# Reading a minibinder's interface with an anti-sigma factor antagonist

The binder covers a mostly helical surface on an anti-sigma factor antagonist from Planosporangium. This surface combines a hydrophobic patch, a polar stretch leading to a pair of arginines, and an isoleucine on a nearby loop.

Target sequence: MDTSGHEIGPAPLQIDRSSDGHGRVCLAVAGELDISNLDRLRHAVDGVLAEPGVTALVLDLRPLQFIDSSGVQVLMRGRRTAAGRGIDFGILNAHGKVLRVLSVLGVHDVLSITEQPEL

Starting minibinder, 65 residues: SNPIYELLYYMFRDNGFSEEEFEEGMREILKELGLTKEEISVDNAEEILDKIVDYIQRKLAERAQ

Modelled complex:
């Protein structure tokens, strides 16, 4: 009966940017990612990849609780765009349902390849 | 069951599409890509995702007009 909640407004999404000041940018992606808010992440990623001096973009998915297939498409599109510009691209800290969706679609390994493991 | 096909169904359903609308959309997309339903796999999931996101966004935009 009360299934109409997902029909009211976009799913909650928060994107927090940080930078090392030397061309490495991190976007922390919090909440839920689906078609209702997909363009917000797409625009944030495209914006970073277009900035002069960016050499790496990492998406921190630790605060992400849900992703559907449309969210995965944005991640894969971001990877392709970054590759075309010579920018390192990757995700970190996918877990729970998010990790399961990435694994089912067979993209977790290619999205998790970064040159900057934690030291 | 194909877990990729199932994920795609849930995405359609969560956006208000019926099972019949999902099957029609998938048929159109697979025809465009030259794929059968049985060929859906991790090897072609990225291409399918690109087409599906465009398809759903277009259908939702049509509903808003």

All structures and outcomes here are computed, and none comes from a binding experiment.

Each candidate makes changes to the reference, meaning the best design so far, which is initially the starting minibinder. Residues belong to the binder unless they are identified as the target's.

## Helix 1 and its partners in helix 3

What do p.Leu7Ala and p.Asn15Asp do together?

Prediction: The pair is predicted to diminish binding sharply. In the reference, Leu7 of helix 1 rests on the target's hydrophobic patch of Val101, Val104 and Leu105, while Asn15 grazes target Ile35. Alanine would cover less of the patch, and aspartate adds charge near a nonpolar residue. The candidate cannot be placed reliably on the target, so these reasons are inferred from the old contacts.

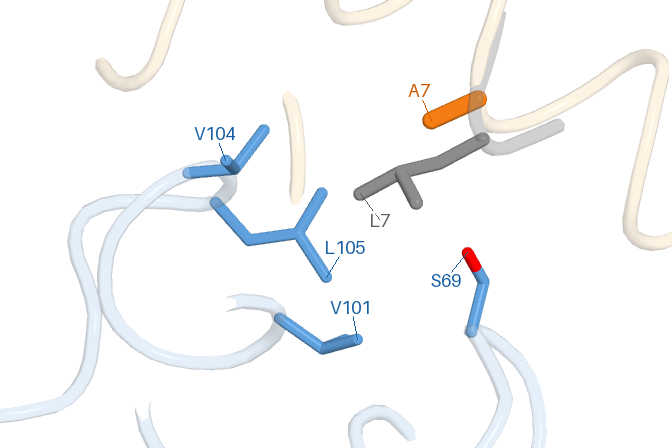
The p.Leu7Ala change is overlaid on the reference pose, with the old side chain gray, the new one orange, and target Ser69, Val101, Val104 and Leu105 blue. The close-ups each come from a single predicted structure, whose polar contacts are dashed; the description keeps to bonds found in a majority of the models.

How does a candidate with p.Pro3Ser and p.Asp14Leu fare?

Prediction: Binding is expected to diminish greatly. Pro3 lies against target Val104, whereas Asp14 has no consistent partner. Serine gives up proline's nonpolar ring and rigidity at the start of helix 1, which may matter, but no trustworthy bound structure emerges to confirm it.

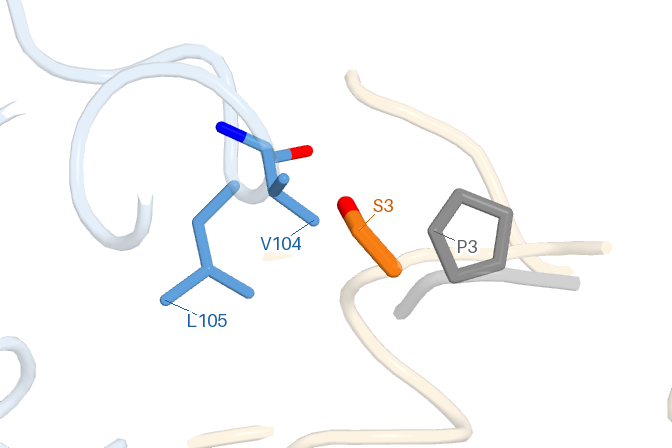
An overlay on the reference pose shows p.Pro3Ser beside target Val104 and Leu105.

What follows from p.Met11Ile with p.Glu46Lys?

Prediction: These changes strongly diminish predicted binding. Met11 lies across target Asp68, Ser69 and Ser70. In helix 3, Glu46 touches target Met76 and forms a salt bridge with target Arg80. The new contacts are uncertain, but isoleucine lacks methionine's flexible reach, and lysine could repel the arginine.

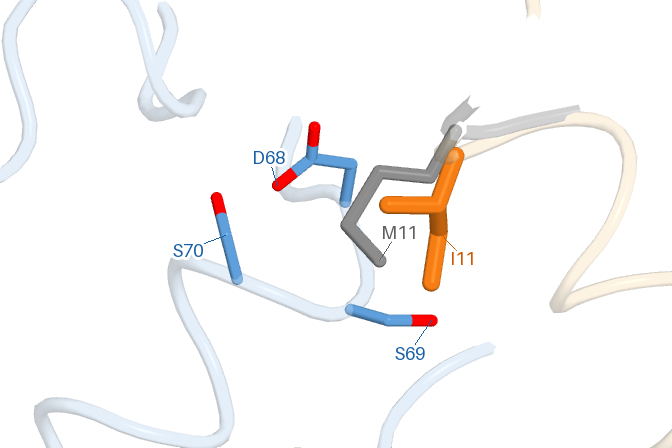
Target Asp68, Ser69 and Ser70 appear with p.Met11Ile, superimposed on the reference pose.

What happens when p.Leu7Val accompanies p.Leu60Lys?

Prediction: Modelled binding diminishes steeply, and the binder's position becomes uncertain. Valine remains hydrophobic, but it is shorter than Leu7 and less suited to a helix, so it may fit the target's patch poorly. Lysine adds charge where Leu60 only brushes target Ile35.

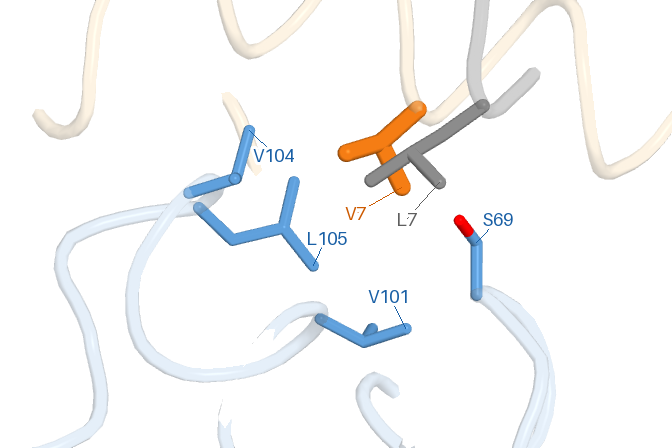
The p.Leu7Val change is shown with target Ser69, Val101, Val104 and Leu105.

## Helix 3 and the loop before it

How does the binder respond to p.Asp14Leu and p.Leu60Arg?

Prediction: Its computed binding is greatly diminished, with no dependable placement. Asp14 has no lasting contact and Leu60 only a marginal one with target Ile35, so the contacts do not explain an effect this large.

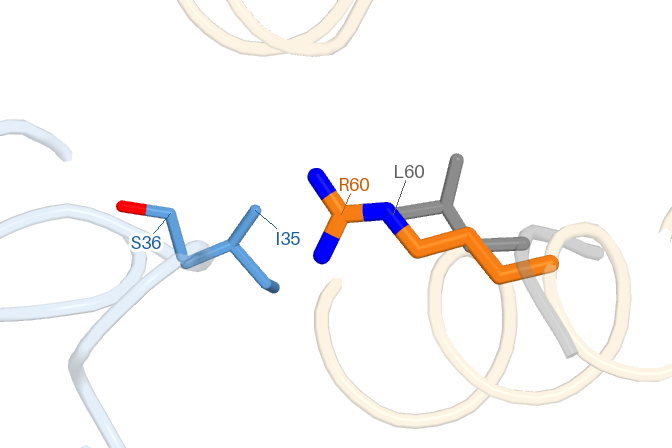
Laid onto the reference pose, p.Leu60Arg appears near target Ile35 and Ser36.

What is the effect of p.Gln57Ile plus p.Leu60Met?

Prediction: Together they are predicted to diminish binding severely. Gln57 leans on target Ile35, with Leu60 at the fringe of that contact. Nonpolar replacements might seem suitable beside an isoleucine, yet no reliable complex results, and the old contacts offer no clear reason.

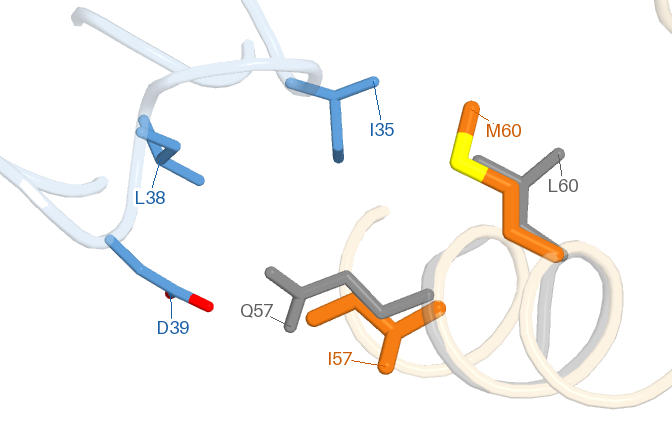
Both p.Gln57Ile and p.Leu60Met are overlaid on the reference pose beside target Ile35, Leu38 and Asp39.

Where do p.Leu49Thr and p.Val53Tyr leave the design?

Prediction: They leave it with much diminished predicted binding. Leu49 sits against target Ser69, Val72 and Gln73, and Val53 against target Ser70 and Gln73. Threonine may underfill the first site while tyrosine crowds the second, although the new arrangement is unresolved.

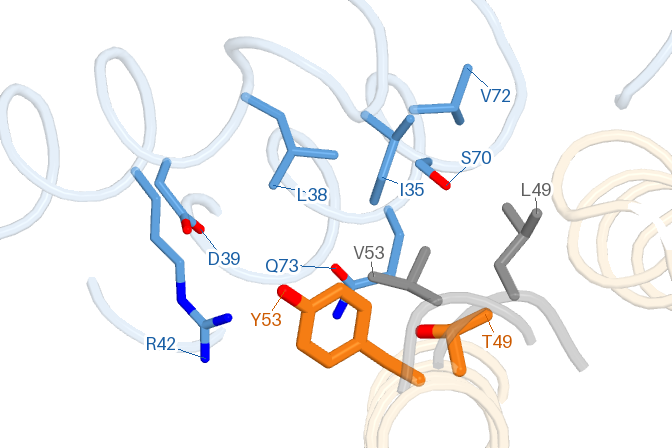
The p.Val53Tyr and p.Leu49Thr changes appear with target residues including Ile35, Ser70, Val72 and Gln73.

What comes of combining p.Val42Pro and p.Val53Leu?

Prediction: The combination is expected to diminish binding markedly. Val42, in the loop, contacts target Leu105 and Gly106, and proline would restrict the backbone there. Leucine may be too long for Val53's place beside target Ser70 and Gln73. This candidate has no clear bound position and cannot separate the two effects.

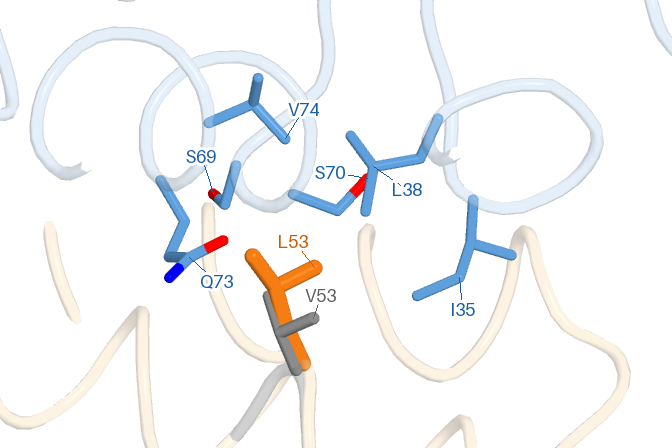
Set on the reference pose, p.Val53Leu is drawn with target residues including Ser70, Gln73 and Val74.

## The hydrophobic patch and the polar stretch

How do p.Leu7Phe and p.Glu46Asp affect binding?

Prediction: They diminish it substantially in the model, leaving the new contacts undefined. Both keep their chemical class but alter shape. A rigid ring may not fit where Leu7 meets the target's patch, and the shorter aspartate may struggle to reach target Arg80.

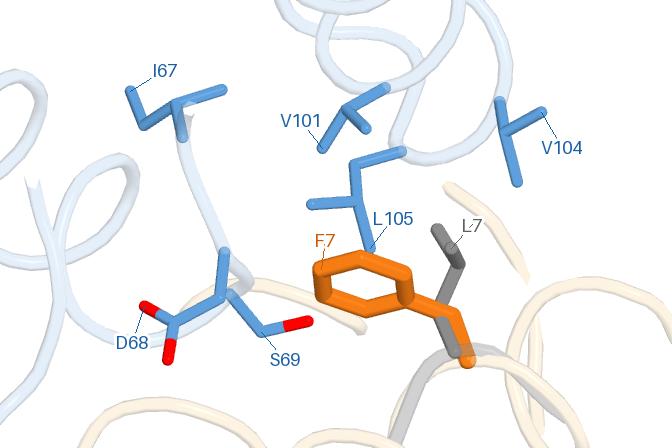
An overlay on the reference pose places p.Leu7Phe among target residues including Ser69, Val101, Val104 and Leu105.

What about p.Ile4Thr together with p.Asn15Asp?

Prediction: Binding is predicted to diminish by a wide margin. Ile4 covers target Val104 and Leu105, and threonine offers them less nonpolar surface. Aspartate at position 15 could also be unwelcome near target Asp34 and Asp68. Without a credible bound structure, both ideas remain tentative.

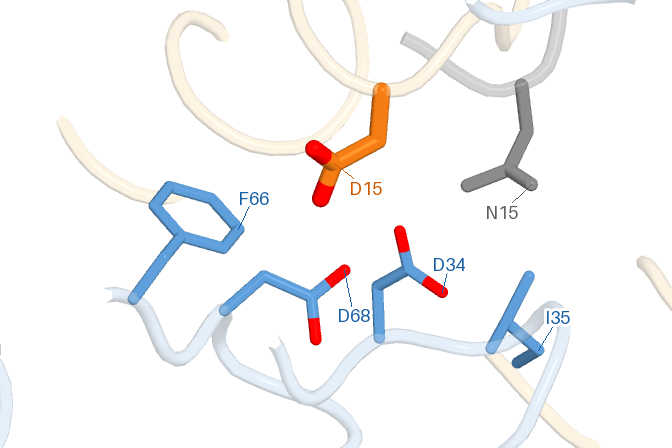
Target Asp34, Ile35, Phe66 and Asp68 are drawn around p.Asn15Asp, laid onto the reference pose.

How does a candidate carrying p.Glu46Phe and p.Gln57Asp compare with the reference?

Prediction: Its expected binding is heavily diminished, and its placement is doubtful. Phenylalanine might lie against target Met76 but cannot replace Glu46's salt bridge to target Arg80. Aspartate puts a short, charged group where Gln57 meets target Ile35.

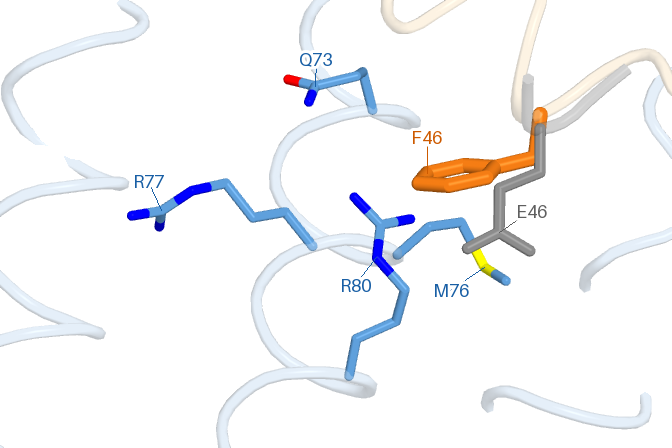
Superimposed on the reference pose, p.Glu46Phe faces target Gln73, Met76, Arg77 and Arg80.

What results from p.Leu7Val paired with p.Val42Ala?

Prediction: This pairing is predicted to diminish binding greatly. Leu7 and Val42 both touch target Leu105, so shortening them plausibly uncovers it from two sides. The model settles on no convincing alternative fit.

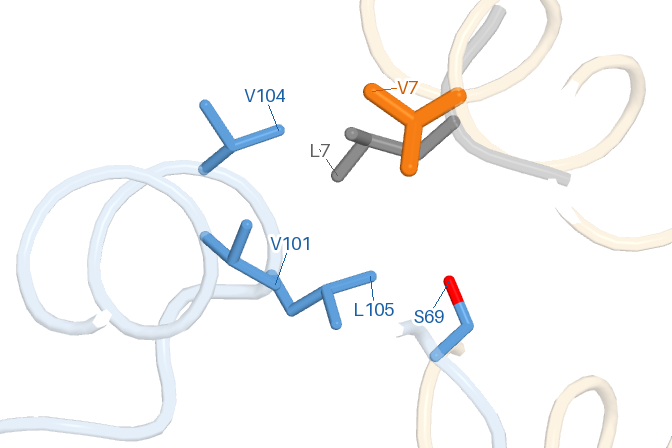
Here p.Leu7Val is overlaid on the reference pose next to target Ser69, Val101, Val104 and Leu105.

What do p.Met11Arg and p.Asp50Glu mean for the interface?

Prediction: Computed binding diminishes sharply, and no new contacts can be assigned. Arginine could in principle pair with target Asp68, but its bulky charged tip may not suit Met11's site. Asp50 makes a hydrogen bond to target Gln73 and a salt bridge with target Arg80, which glutamate's extra carbon could misalign.

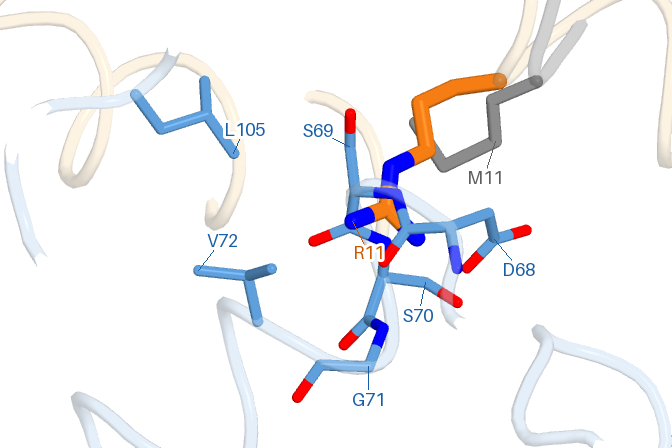
The p.Met11Arg change is laid onto the reference pose beside target Asp68 through Val72 and Leu105.

How do p.Leu8Gln and p.Asp14Glu play out?

Prediction: They are expected to diminish binding strongly, leaving the binder without a well-defined position. Leu8 only skims target Ser69 and Asp14 holds no regular contact, so the interface gives little explanation. An effect on the binder's own fold is possible.

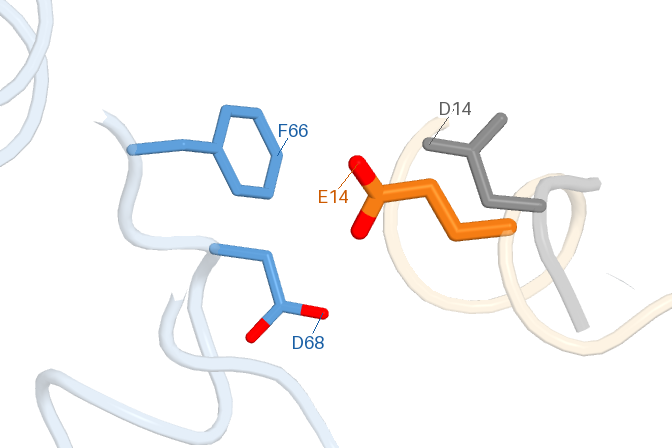
Target Phe66 and Asp68 accompany p.Asp14Glu in an overlay on the reference pose.

What happens with p.Glu46Ser and p.Asp50Val?

Prediction: Modelled binding is severely diminished. The changes remove both carboxylates that pair with target Arg80, and valine's side chain cannot hydrogen-bond to target Gln73. Losing this polar network is a likely cause, though the candidate's own contacts are unclear.

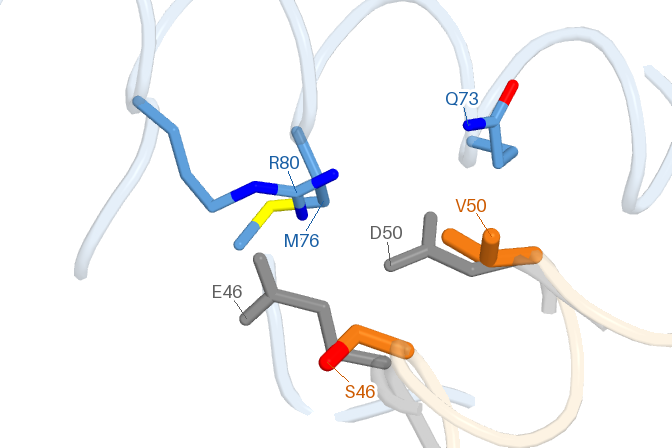
Both p.Glu46Ser and p.Asp50Val are set on the reference pose with target Gln73, Met76 and Arg80.

What follows when p.Leu7Gln joins p.Val42Pro?

Prediction: The pair is predicted to boost binding, and this candidate replaces the starting design as the reference. Gln7 keeps contact with target Val101 and Leu105 but leaves target Val104, as does Pro3. Pro42 retains target Gly106 while releasing target Leu105, and Leu60 now rests on target Ile35.

Glutamine may supply reach that alanine and valine lack, without phenylalanine's bulk, while proline may steady the loop. Neither change can be credited alone. Since proline is tolerated here, p.Val53Leu becomes the likelier problem in the earlier Pro42 candidate.

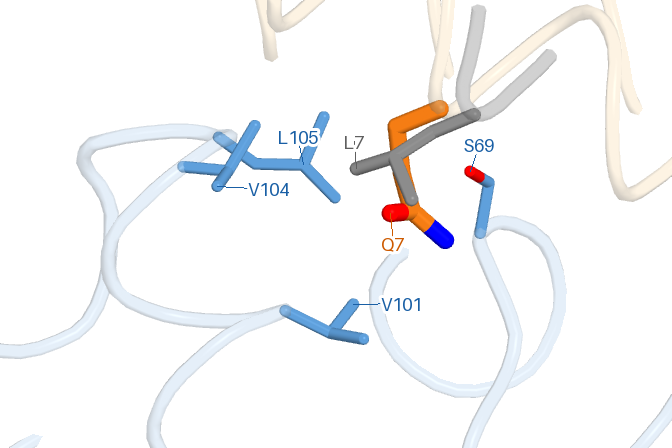
The p.Leu7Gln change is shown beside target Ser69, Val101, Val104 and Leu105.

## Along the face of helix 3

What do p.Ala45Val and p.Ile56Leu do to the reference carrying Gln7 and Pro42?

Prediction: They boost predicted binding, and both are kept. Ala45 grazes target Leu105, and Val45 extends that light touch to target Val107. Leu56 meets target Ile35 as Ile56 does, while Leu49 loses its contact with target Val72. Valine may fill spare room and leucine may suit the helix better, but these small contact differences do not establish the cause.

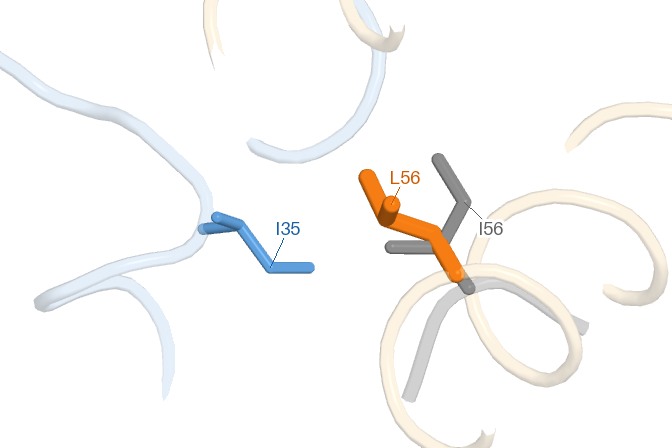
The p.Ile56Leu change is drawn with target Ile35.

## The whole interface

The best design overall carries p.Leu7Gln, p.Val42Pro, p.Ala45Val and p.Ile56Leu. Together they are predicted to boost binding greatly over the start, and the interface is modelled with confidence.

Final sequence: SNPIYEQLYYMFRDNGFSEEEFEEGMREILKELGLTKEEISPDNVEEILDKIVDYLQRKLAERAQ

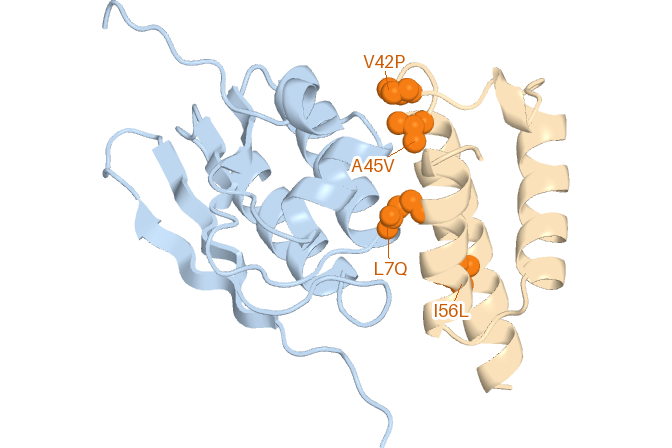
The final complex shows the target in pale blue and the binder in pale orange, with side chains that differ from the start as orange spheres.

Because every candidate pairs two changes, preferences at single positions are inferences. At the target's hydrophobic patch, the predictions favor nonpolar Ile4 and a flexible side chain with enough reach at position 7, best seen as Gln7 combined with Pro42 and Val45. Along the target's Asp68 to Gln73 stretch, they favor slender Met11 and aliphatic Leu49 and Val53. Acidic Glu46 and Asp50 pair with target Arg80, while Leu56, Gln57 and Leu60 gather around target Ile35.

The predictions argue against short or aromatic residues at position 7, isoleucine or arginine at 11, extra bulk at 53, and removing or resizing the acids at 46 and 50. They also favor leaving Leu8, Asp14 and Asn15 alone, even though these make little or no contact with the target.